Q: Which surface of the target, an NAD(P)-binding domain-containing protein from leotiomyceta, does this nanobody cover?

Target: MSNHVAFFGATGGVTNAILVHTLLAGMHATALVRTPSKLRKQLESQGLDSALLDSNLTMIEGNALDVASVKKTLLAHAQGSLPQYIVTGLGGSPALTFNWRHPGHIATLDNPTICETAARTLVTGLREIYAEQPALKAHKPLLTFISTTGVSRGPEDVPLAMRFLYHQSLAVPHKDKKAMENVYRGEMEKGQQESVFRNIVGIRPTLLAGTVSYTDAAGLEGVKVGTESKPALGYSIKRADVGHWVFENVISDKGKGKWEGEMVSLTS

Starting nanobody: EVQLQASGGGLVQAGGSLRLSCAASRSIYRIVIMGWYRQAPGKQRELVASISKKGLTIYPDSVKGRFAISRDNAENTVYLQMNSLKPEDTAVYYCNTIEINESLFWGQGTQVTVSS

Modelled complex:
Amino acid sequence: MSNHVAFFGATGGVTNAILVHTLLAGMHATALVRTPSKLRKQLESQGLDSALLDSNLTMIEGNALDVASVKKTLLAHAQGSLPQYIVTGLGGSPALTFNWRHPGHIATLDNPTICETAARTLVTGLREIYAEQPALKAHKPLLTFISTTGVSRGPEDVPLAMRFLYHQSLAVPHKDKKAMENVYRGEMEKGQQESVFRNIVGIRPTLLAGTVSYTDAAGLEGVKVGTESKPALGYSIKRADVGHWVFENVISDKGKGKWEGEMVSLTS
Amino acid sequence: EVQLQASGGGLVQAGGSLRLSCAASRSIYRIVIMGWYRQAPGKQRELVASISKKGLTIYPDSVKGRFAISRDNAENTVYLQMNSLKPEDTAVYYCNTIEINESLFWGQGTQVTVSS
């Protein structure tokens, strides 16, 4: 049976590691990327051969903030079906910003609302697809989104020693990720009939360490896993370990739906 | 690739002082937090000190009043002044940086050994 997965933010380290594992498992992947040659080079540098990419990877050039590009990506598979899984892991790039209180001292992101905006764009794209092709509602995708610790509605998932410093210094990305989570969780709060997704899984890693390469992993045995009500506490986790865990437990279905509906905390 | 060059470790007698330093190769505008952690044999890595871009500092009780973290934003360098050292301060010390995009980078460890 051929499973297919749509990827948004595929050049990001966690999402890239999920994509690599997906391709190596013989699954088909469609990725929306701004620069297809950059993604291809990134995958080849990790040892994936050109034949595998040619047969199993479809790249759509475009912007995840553009509804038409998102719809094209979601409808790119043969047979006109939606992907079984969607993986999204977007984030802004570091940039300077002006602050009257502390001129020149504030780090920020080039797009501090990219996660929220991309989330609204994805939901809008699916809603338009269902309006145009109502039969596709029969097989709604599972959404996996890459979030962060520090945005929980439940018990605090940031260790006590760092809590104040972490929340103040990372407020910009945390605000965006929290807004993104509210968009996706808000879809499920409408009920399964009204949601554009079959279900969602939120992935909340601690600070991301390691290189972008999927081979830069410490191994799954060192991964601590928690839920929103009982989060795993820690400081950091390698990108490759997060991606490997998500592939094994959400995409490859070894968990058999165990994590659906959950905000999963991951640390090492 | 981000590089963190930690230095200043060594052997010192109890009651002595050491100054650790760690320079990052990354542009300062990206870095929101710099810090020092330590790991003794058989123990988990633990926070020693962190400093935000605005100069806010955090210390655990075990080192408060004895250790002082500072940063030089122009040279993208973090320092740890360790005074009144005790044998229980013996550990490998690591610096790190945290960037606004939630990336964390570790330096190579430097050994600090405090003899009685």

A: A largely hydrophobic patch: the helical stretch around target Leu165 and Leu170, and strands carrying Pro94 and Leu207. Numbering is sequential along each chain, not by antibody convention. All structures and binding changes here are computed, not measured. Each mutant is compared with the reference, the best design so far.

Q: What does p.Tyr29Lys + p.Ile58Glu do to the nanobody?

A: It is predicted to be strongly deleterious, with no reliable pose. CDR1's Tyr29 rests on target Ala95 and Leu96, and CDR2's Ile58 on target Leu165. Charges probably suit these nonpolar contacts poorly, though either change could be responsible.

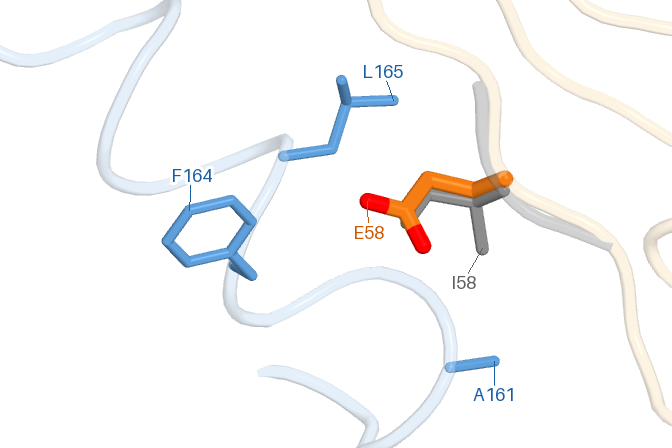
p.Ile58Glu, overlaid on the reference pose near target Phe164 and Leu165, with the old side chain gray, the new orange and target residues blue. Here and below, any dashes link polar atoms that lie close in one sampled model; the description keeps to bonds found in a majority of the models.

Q: And p.Ser103Phe + p.Leu104Lys, in CDR3?

A: The modelled interaction gets much weaker, and the pose becomes uncertain. Ser103 hydrogen-bonds to target Arg239, which phenylalanine's side chain cannot do. Leu104 lies against target Leu207 and pairs backbones with target Leu208; lysine would bring charge to that greasy spot.

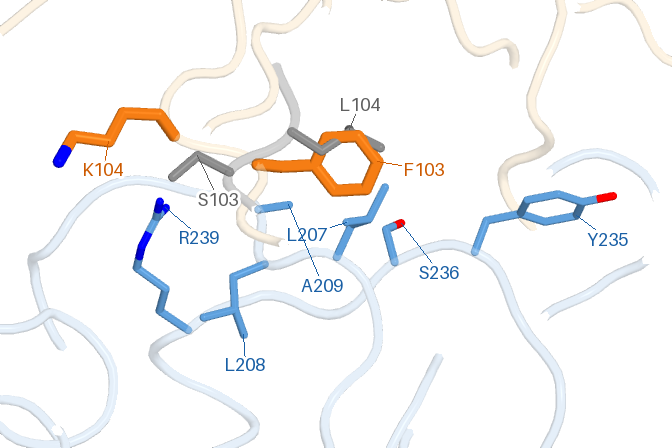
p.Ser103Phe + p.Leu104Lys near target Leu207, Leu208 and Arg239.

Q: How about p.Lys54Arg?

A: It is predicted to be neutral. This CDR2 position keeps its positive charge, and neither side chain touches the target consistently.

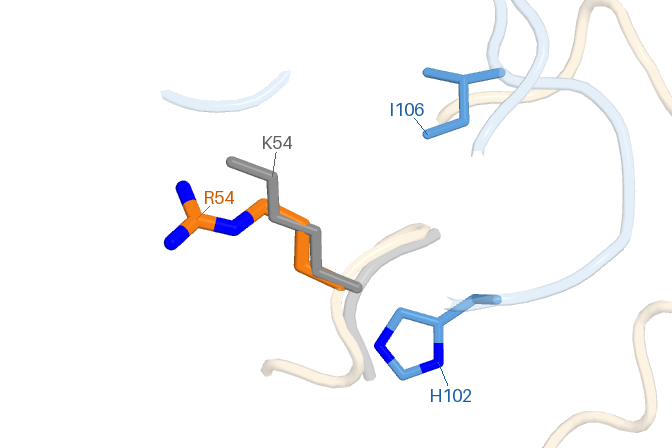
p.Lys54Arg with target His102 and Ile106.

Q: What follows from p.Arg30Phe + p.Leu56Lys?

A: The two designs are about level by the score. CDR1 position 30 trades contact with target Pro94 for a graze of Ala107. In CDR2, Lys56 keeps target Leu165, perhaps through its hydrocarbon stem, but loses Phe164. Binder Tyr29 also leaves target Ala95. These contacts appear dispensable, and the reference stays.

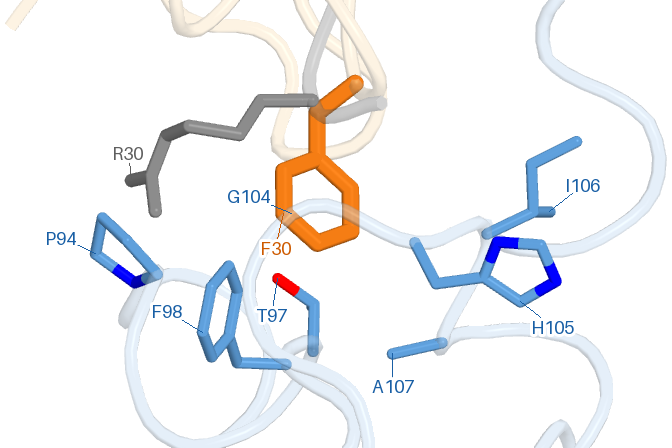
p.Arg30Phe near target Pro94 and Ala107.

Q: What about p.Ile98Leu + p.Leu104Trp?

A: That mutant is far inferior by the score and has no dependable pose. Both original CDR3 residues lean on target Leu207. The replacements remain hydrophobic, so altered branching or the bulky indole may be the trouble.

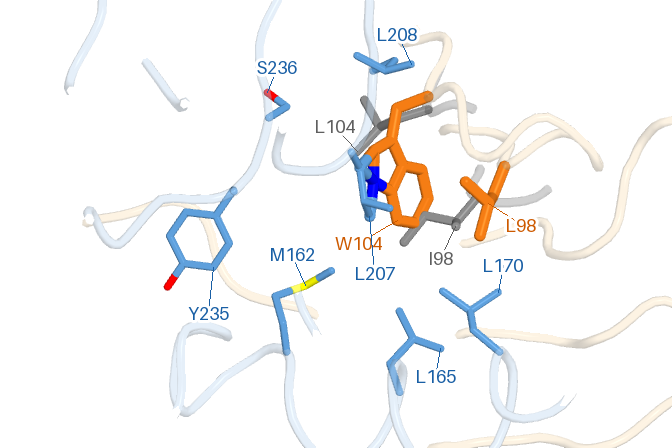
p.Ile98Leu + p.Leu104Trp around target Leu207 and Leu208.

Q: And p.Ile100Ala + p.Leu104Phe?

A: The modelled interaction weakens greatly, leaving the placement unresolved. CDR3's Ile100 nestles among target Pro94, Thr108, Leu109 and Pro173. Alanine would fill less of that space, while phenylalanine adds bulk beside target Leu207.

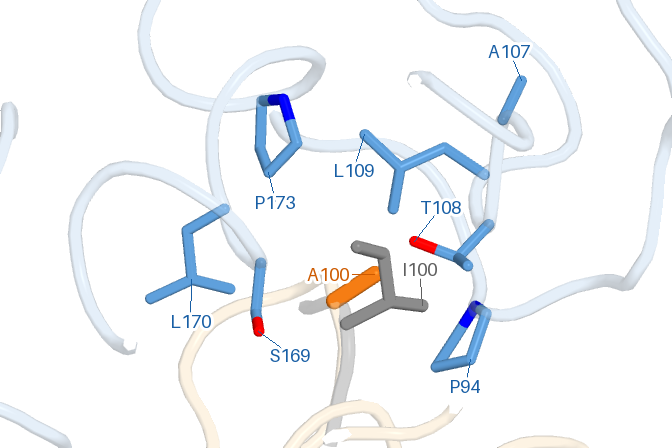
p.Ile100Ala among target Pro94, Thr108, Leu109 and Pro173.

Q: What does p.Arg30Lys do?

A: The modelled interaction is essentially unchanged. Lysine, also long and positive, rests on target Pro94 as arginine does. The change is not kept.

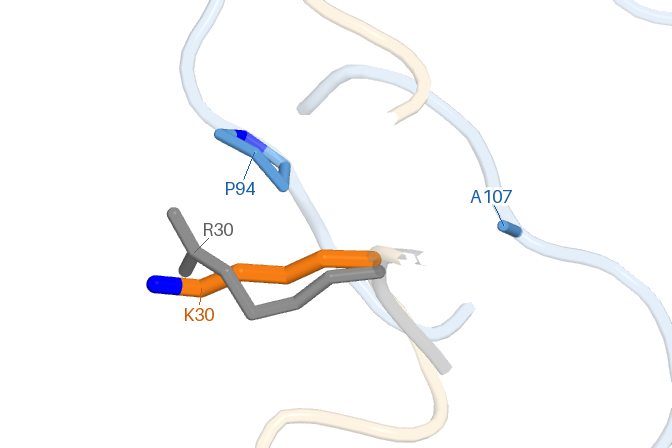
p.Arg30Lys near target Pro94 and Ala107.

Q: How does p.Leu56Ile + p.Leu104Phe fare?

A: It is predicted to be highly deleterious, with no trustworthy pose. Leu56 covers target Phe164 and Leu165, but its position accepted lysine earlier. Suspicion therefore falls on the ring at 104, beside target Leu207.

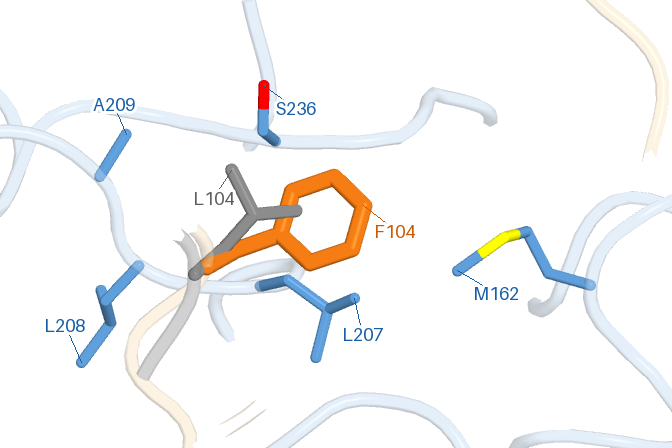
p.Leu104Phe near target Leu207 and Leu208.

Q: And p.Ser50Val + p.Leu104Tyr?

A: By the score it is far inferior, and no convincing pose emerges. CDR2's Ser50 only brushes target Met162 and Leu165, so valine's effect is unclear. Every mutant replacing Leu104 has fared badly, suggesting a close fit against target Leu207, although each carries a second change.

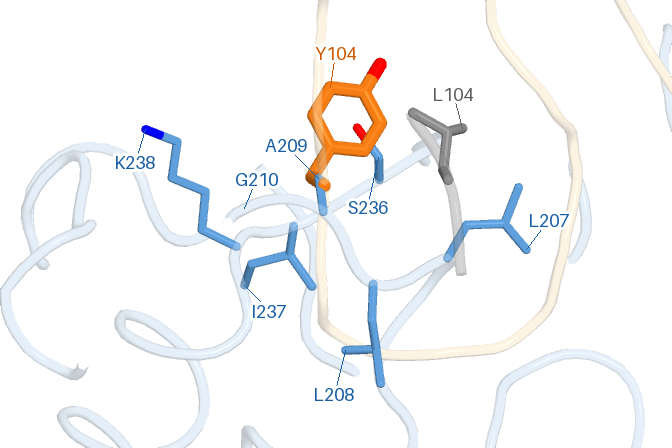
p.Leu104Tyr, overlaid on the reference pose near target Leu207 and Leu208.

Q: What happens with p.Ile100Ser?

A: The modelled interaction gets weaker. Small, polar serine gives up isoleucine's packing and merely grazes target Leu170 and Pro173. Binder Asn101 and Glu102 lose contact with target Pro94 and Pro173 respectively, although binder Val32 gains target Leu170. Isoleucine's bulk seems to seat the loop.

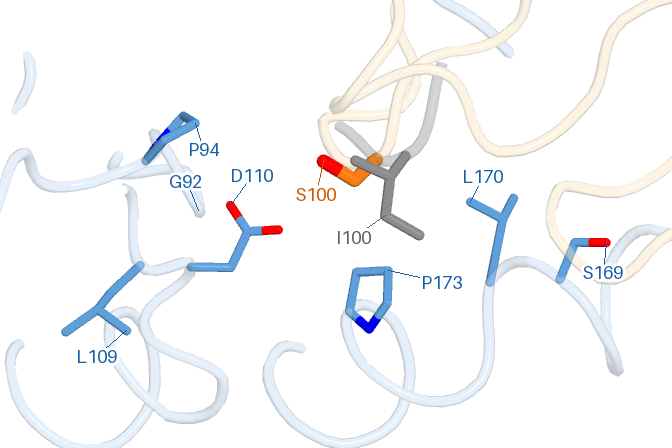
p.Ile100Ser near target Pro94, Leu109, Leu170 and Pro173.

Q: What about p.Arg30Lys + p.Asn101Gly?

A: The pair is predicted to be severely deleterious, and the pose is unreliable. Both original residues touch target Pro94. Since p.Arg30Lys alone was neutral, glycine is the likelier cause, removing a contact and perhaps loosening CDR3.

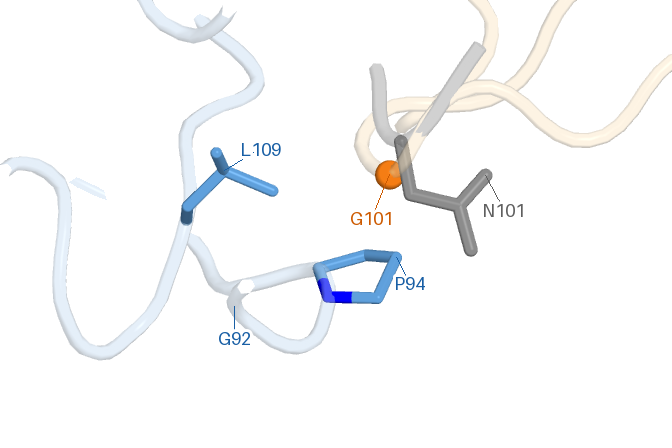
p.Asn101Gly, overlaid on the reference pose near target Pro94 and Leu109.

Q: And p.Ile51Val + p.Ile98Val?

A: This mutant is superior by the score and becomes the reference. Val98 still meets target Leu207. CDR2 position 51, previously without steady contact, now skims target Leu165, and binder Ser52 gains a hydrogen bond to target Gln168. Slightly smaller side chains may let the loops settle, but neither change can be credited alone.

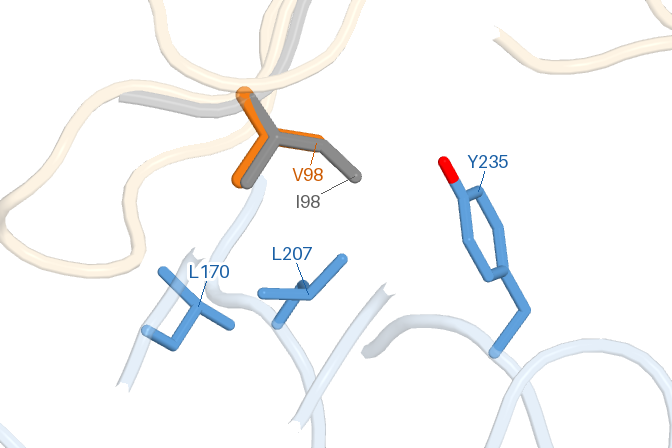
p.Ile98Val near target Leu170, Leu207 and Tyr235.

Q: How does p.Glu102Ala compare?

A: It is predicted to be deleterious. In the reference, CDR3's Glu102 hydrogen-bonds to target Thr148 and His174, forms a salt bridge with Lys177, and lies against Leu170 and Pro173. Alanine retains only the backbone bond to target Leu208. A new contact between binder Tyr29 and target Ala107 apparently cannot replace that polar network.

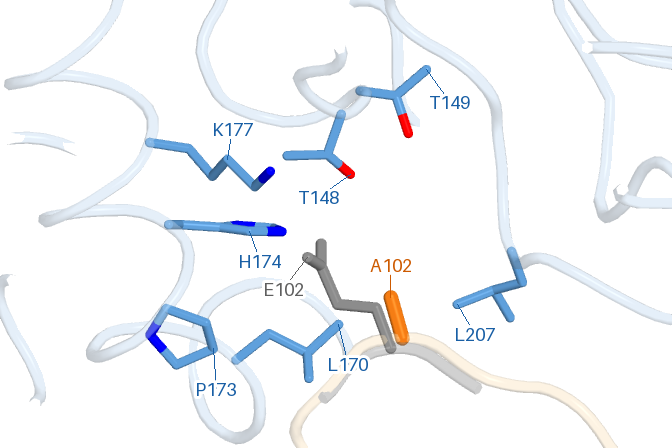
p.Glu102Ala near target Thr148, His174 and Lys177.

Q: What does p.Ser50Pro do?

A: The modelled interaction gets stronger, making this the new reference. Proline's nonpolar ring sits against target Met162 and Leu165, which serine hardly reached, and framework Leu47 gains target Ala161 and Tyr235. The added packing seems to outweigh losing the bond from binder Ser52 to target Gln168.

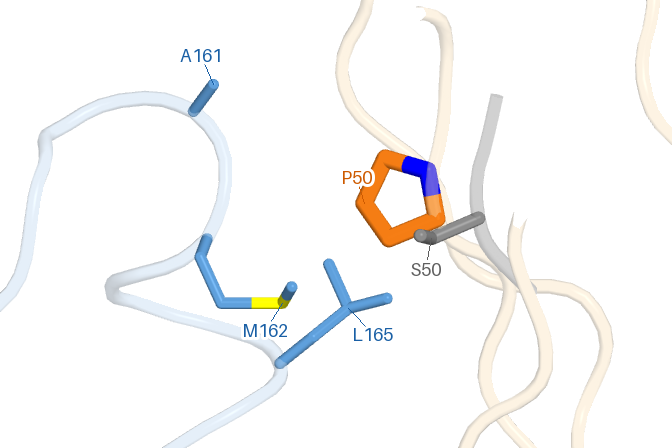
p.Ser50Pro near target Ala161, Met162 and Leu165.

Q: And p.Glu99Val?

A: It is far inferior by the score, without a credible pose. CDR3's Glu99 has only glancing contact with target Pro94 and Leu170, so contacts do not explain this. It may support the loop's shape.

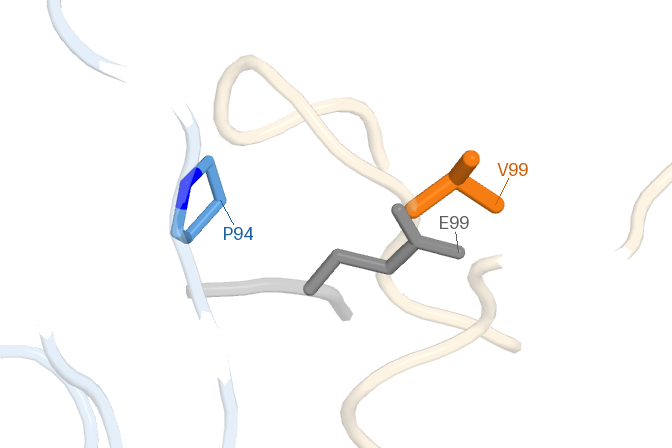
p.Glu99Val near target Pro94.

Q: What about p.Ile58Tyr + p.Val98Arg?

A: The modelled interaction becomes much weaker, with no settled pose. Ile58 lightly touches target Leu160, Ala161 and Leu165, where tyrosine might crowd. Arginine would put a long, charged side chain where Val98 meets target Leu207. Either could account for it.

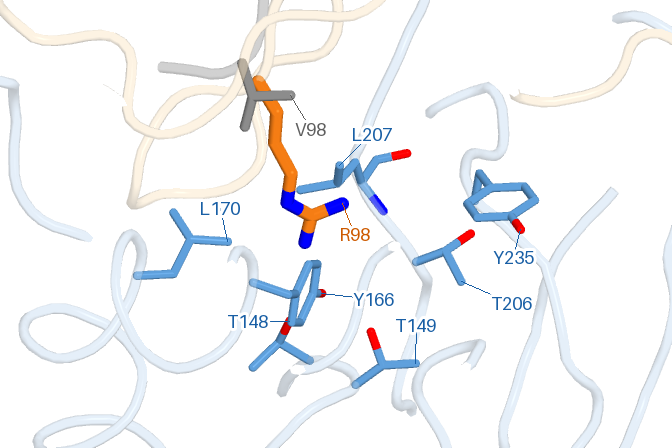
p.Val98Arg, overlaid on the reference pose near target Leu170, Leu207 and Tyr235.

Q: Which design comes out best overall?

A: The one carrying p.Ser50Pro + p.Ile51Val + p.Ile98Val. It is far superior to the start by the score, with a confidently predicted interface.

Its sequence: EVQLQASGGGLVQAGGSLRLSCAASRSIYRIVIMGWYRQAPGKQRELVAPVSKKGLTIYPDSVKGRFAISRDNAENTVYLQMNSLKPEDTAVYYCNTVEINESLFWGQGTQVTVSS

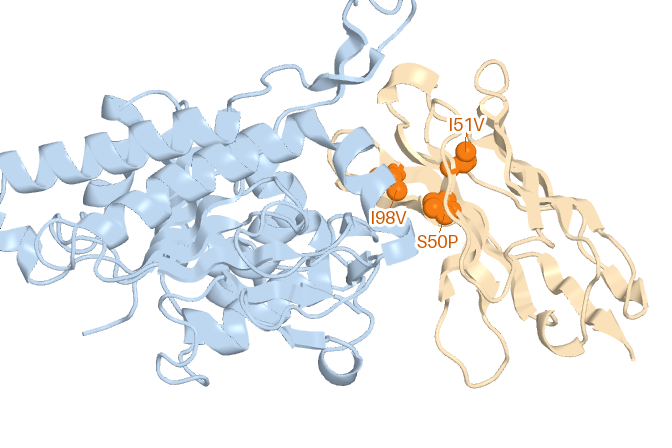
The final complex, target pale blue and binder pale orange, with side chains that differ from the start as orange spheres.

Q: So what does this target want from a binder?

A: The predictions favor a closely fitted CDR3: hydrophobic Ile100 between target Pro94 and Pro173, and acidic Glu102 facing target Thr148, His174 and Lys177. On evidence from paired changes, they also favor compact aliphatic residues, Val98 and Leu104, against target Leu207, with Asn101 beside target Pro94 and Ser103 bonding to target Arg239. Outside CDR3, they favor nonpolar cover for target Met162 and Leu165, notably Pro50. Binder positions 30, 54 and 56 look tolerant.

They argue against shrinking binder residues 100 to 102 or swapping Glu99 for valine and, less certainly, against rings or charges at 104 and charges at 29, 58 or 98.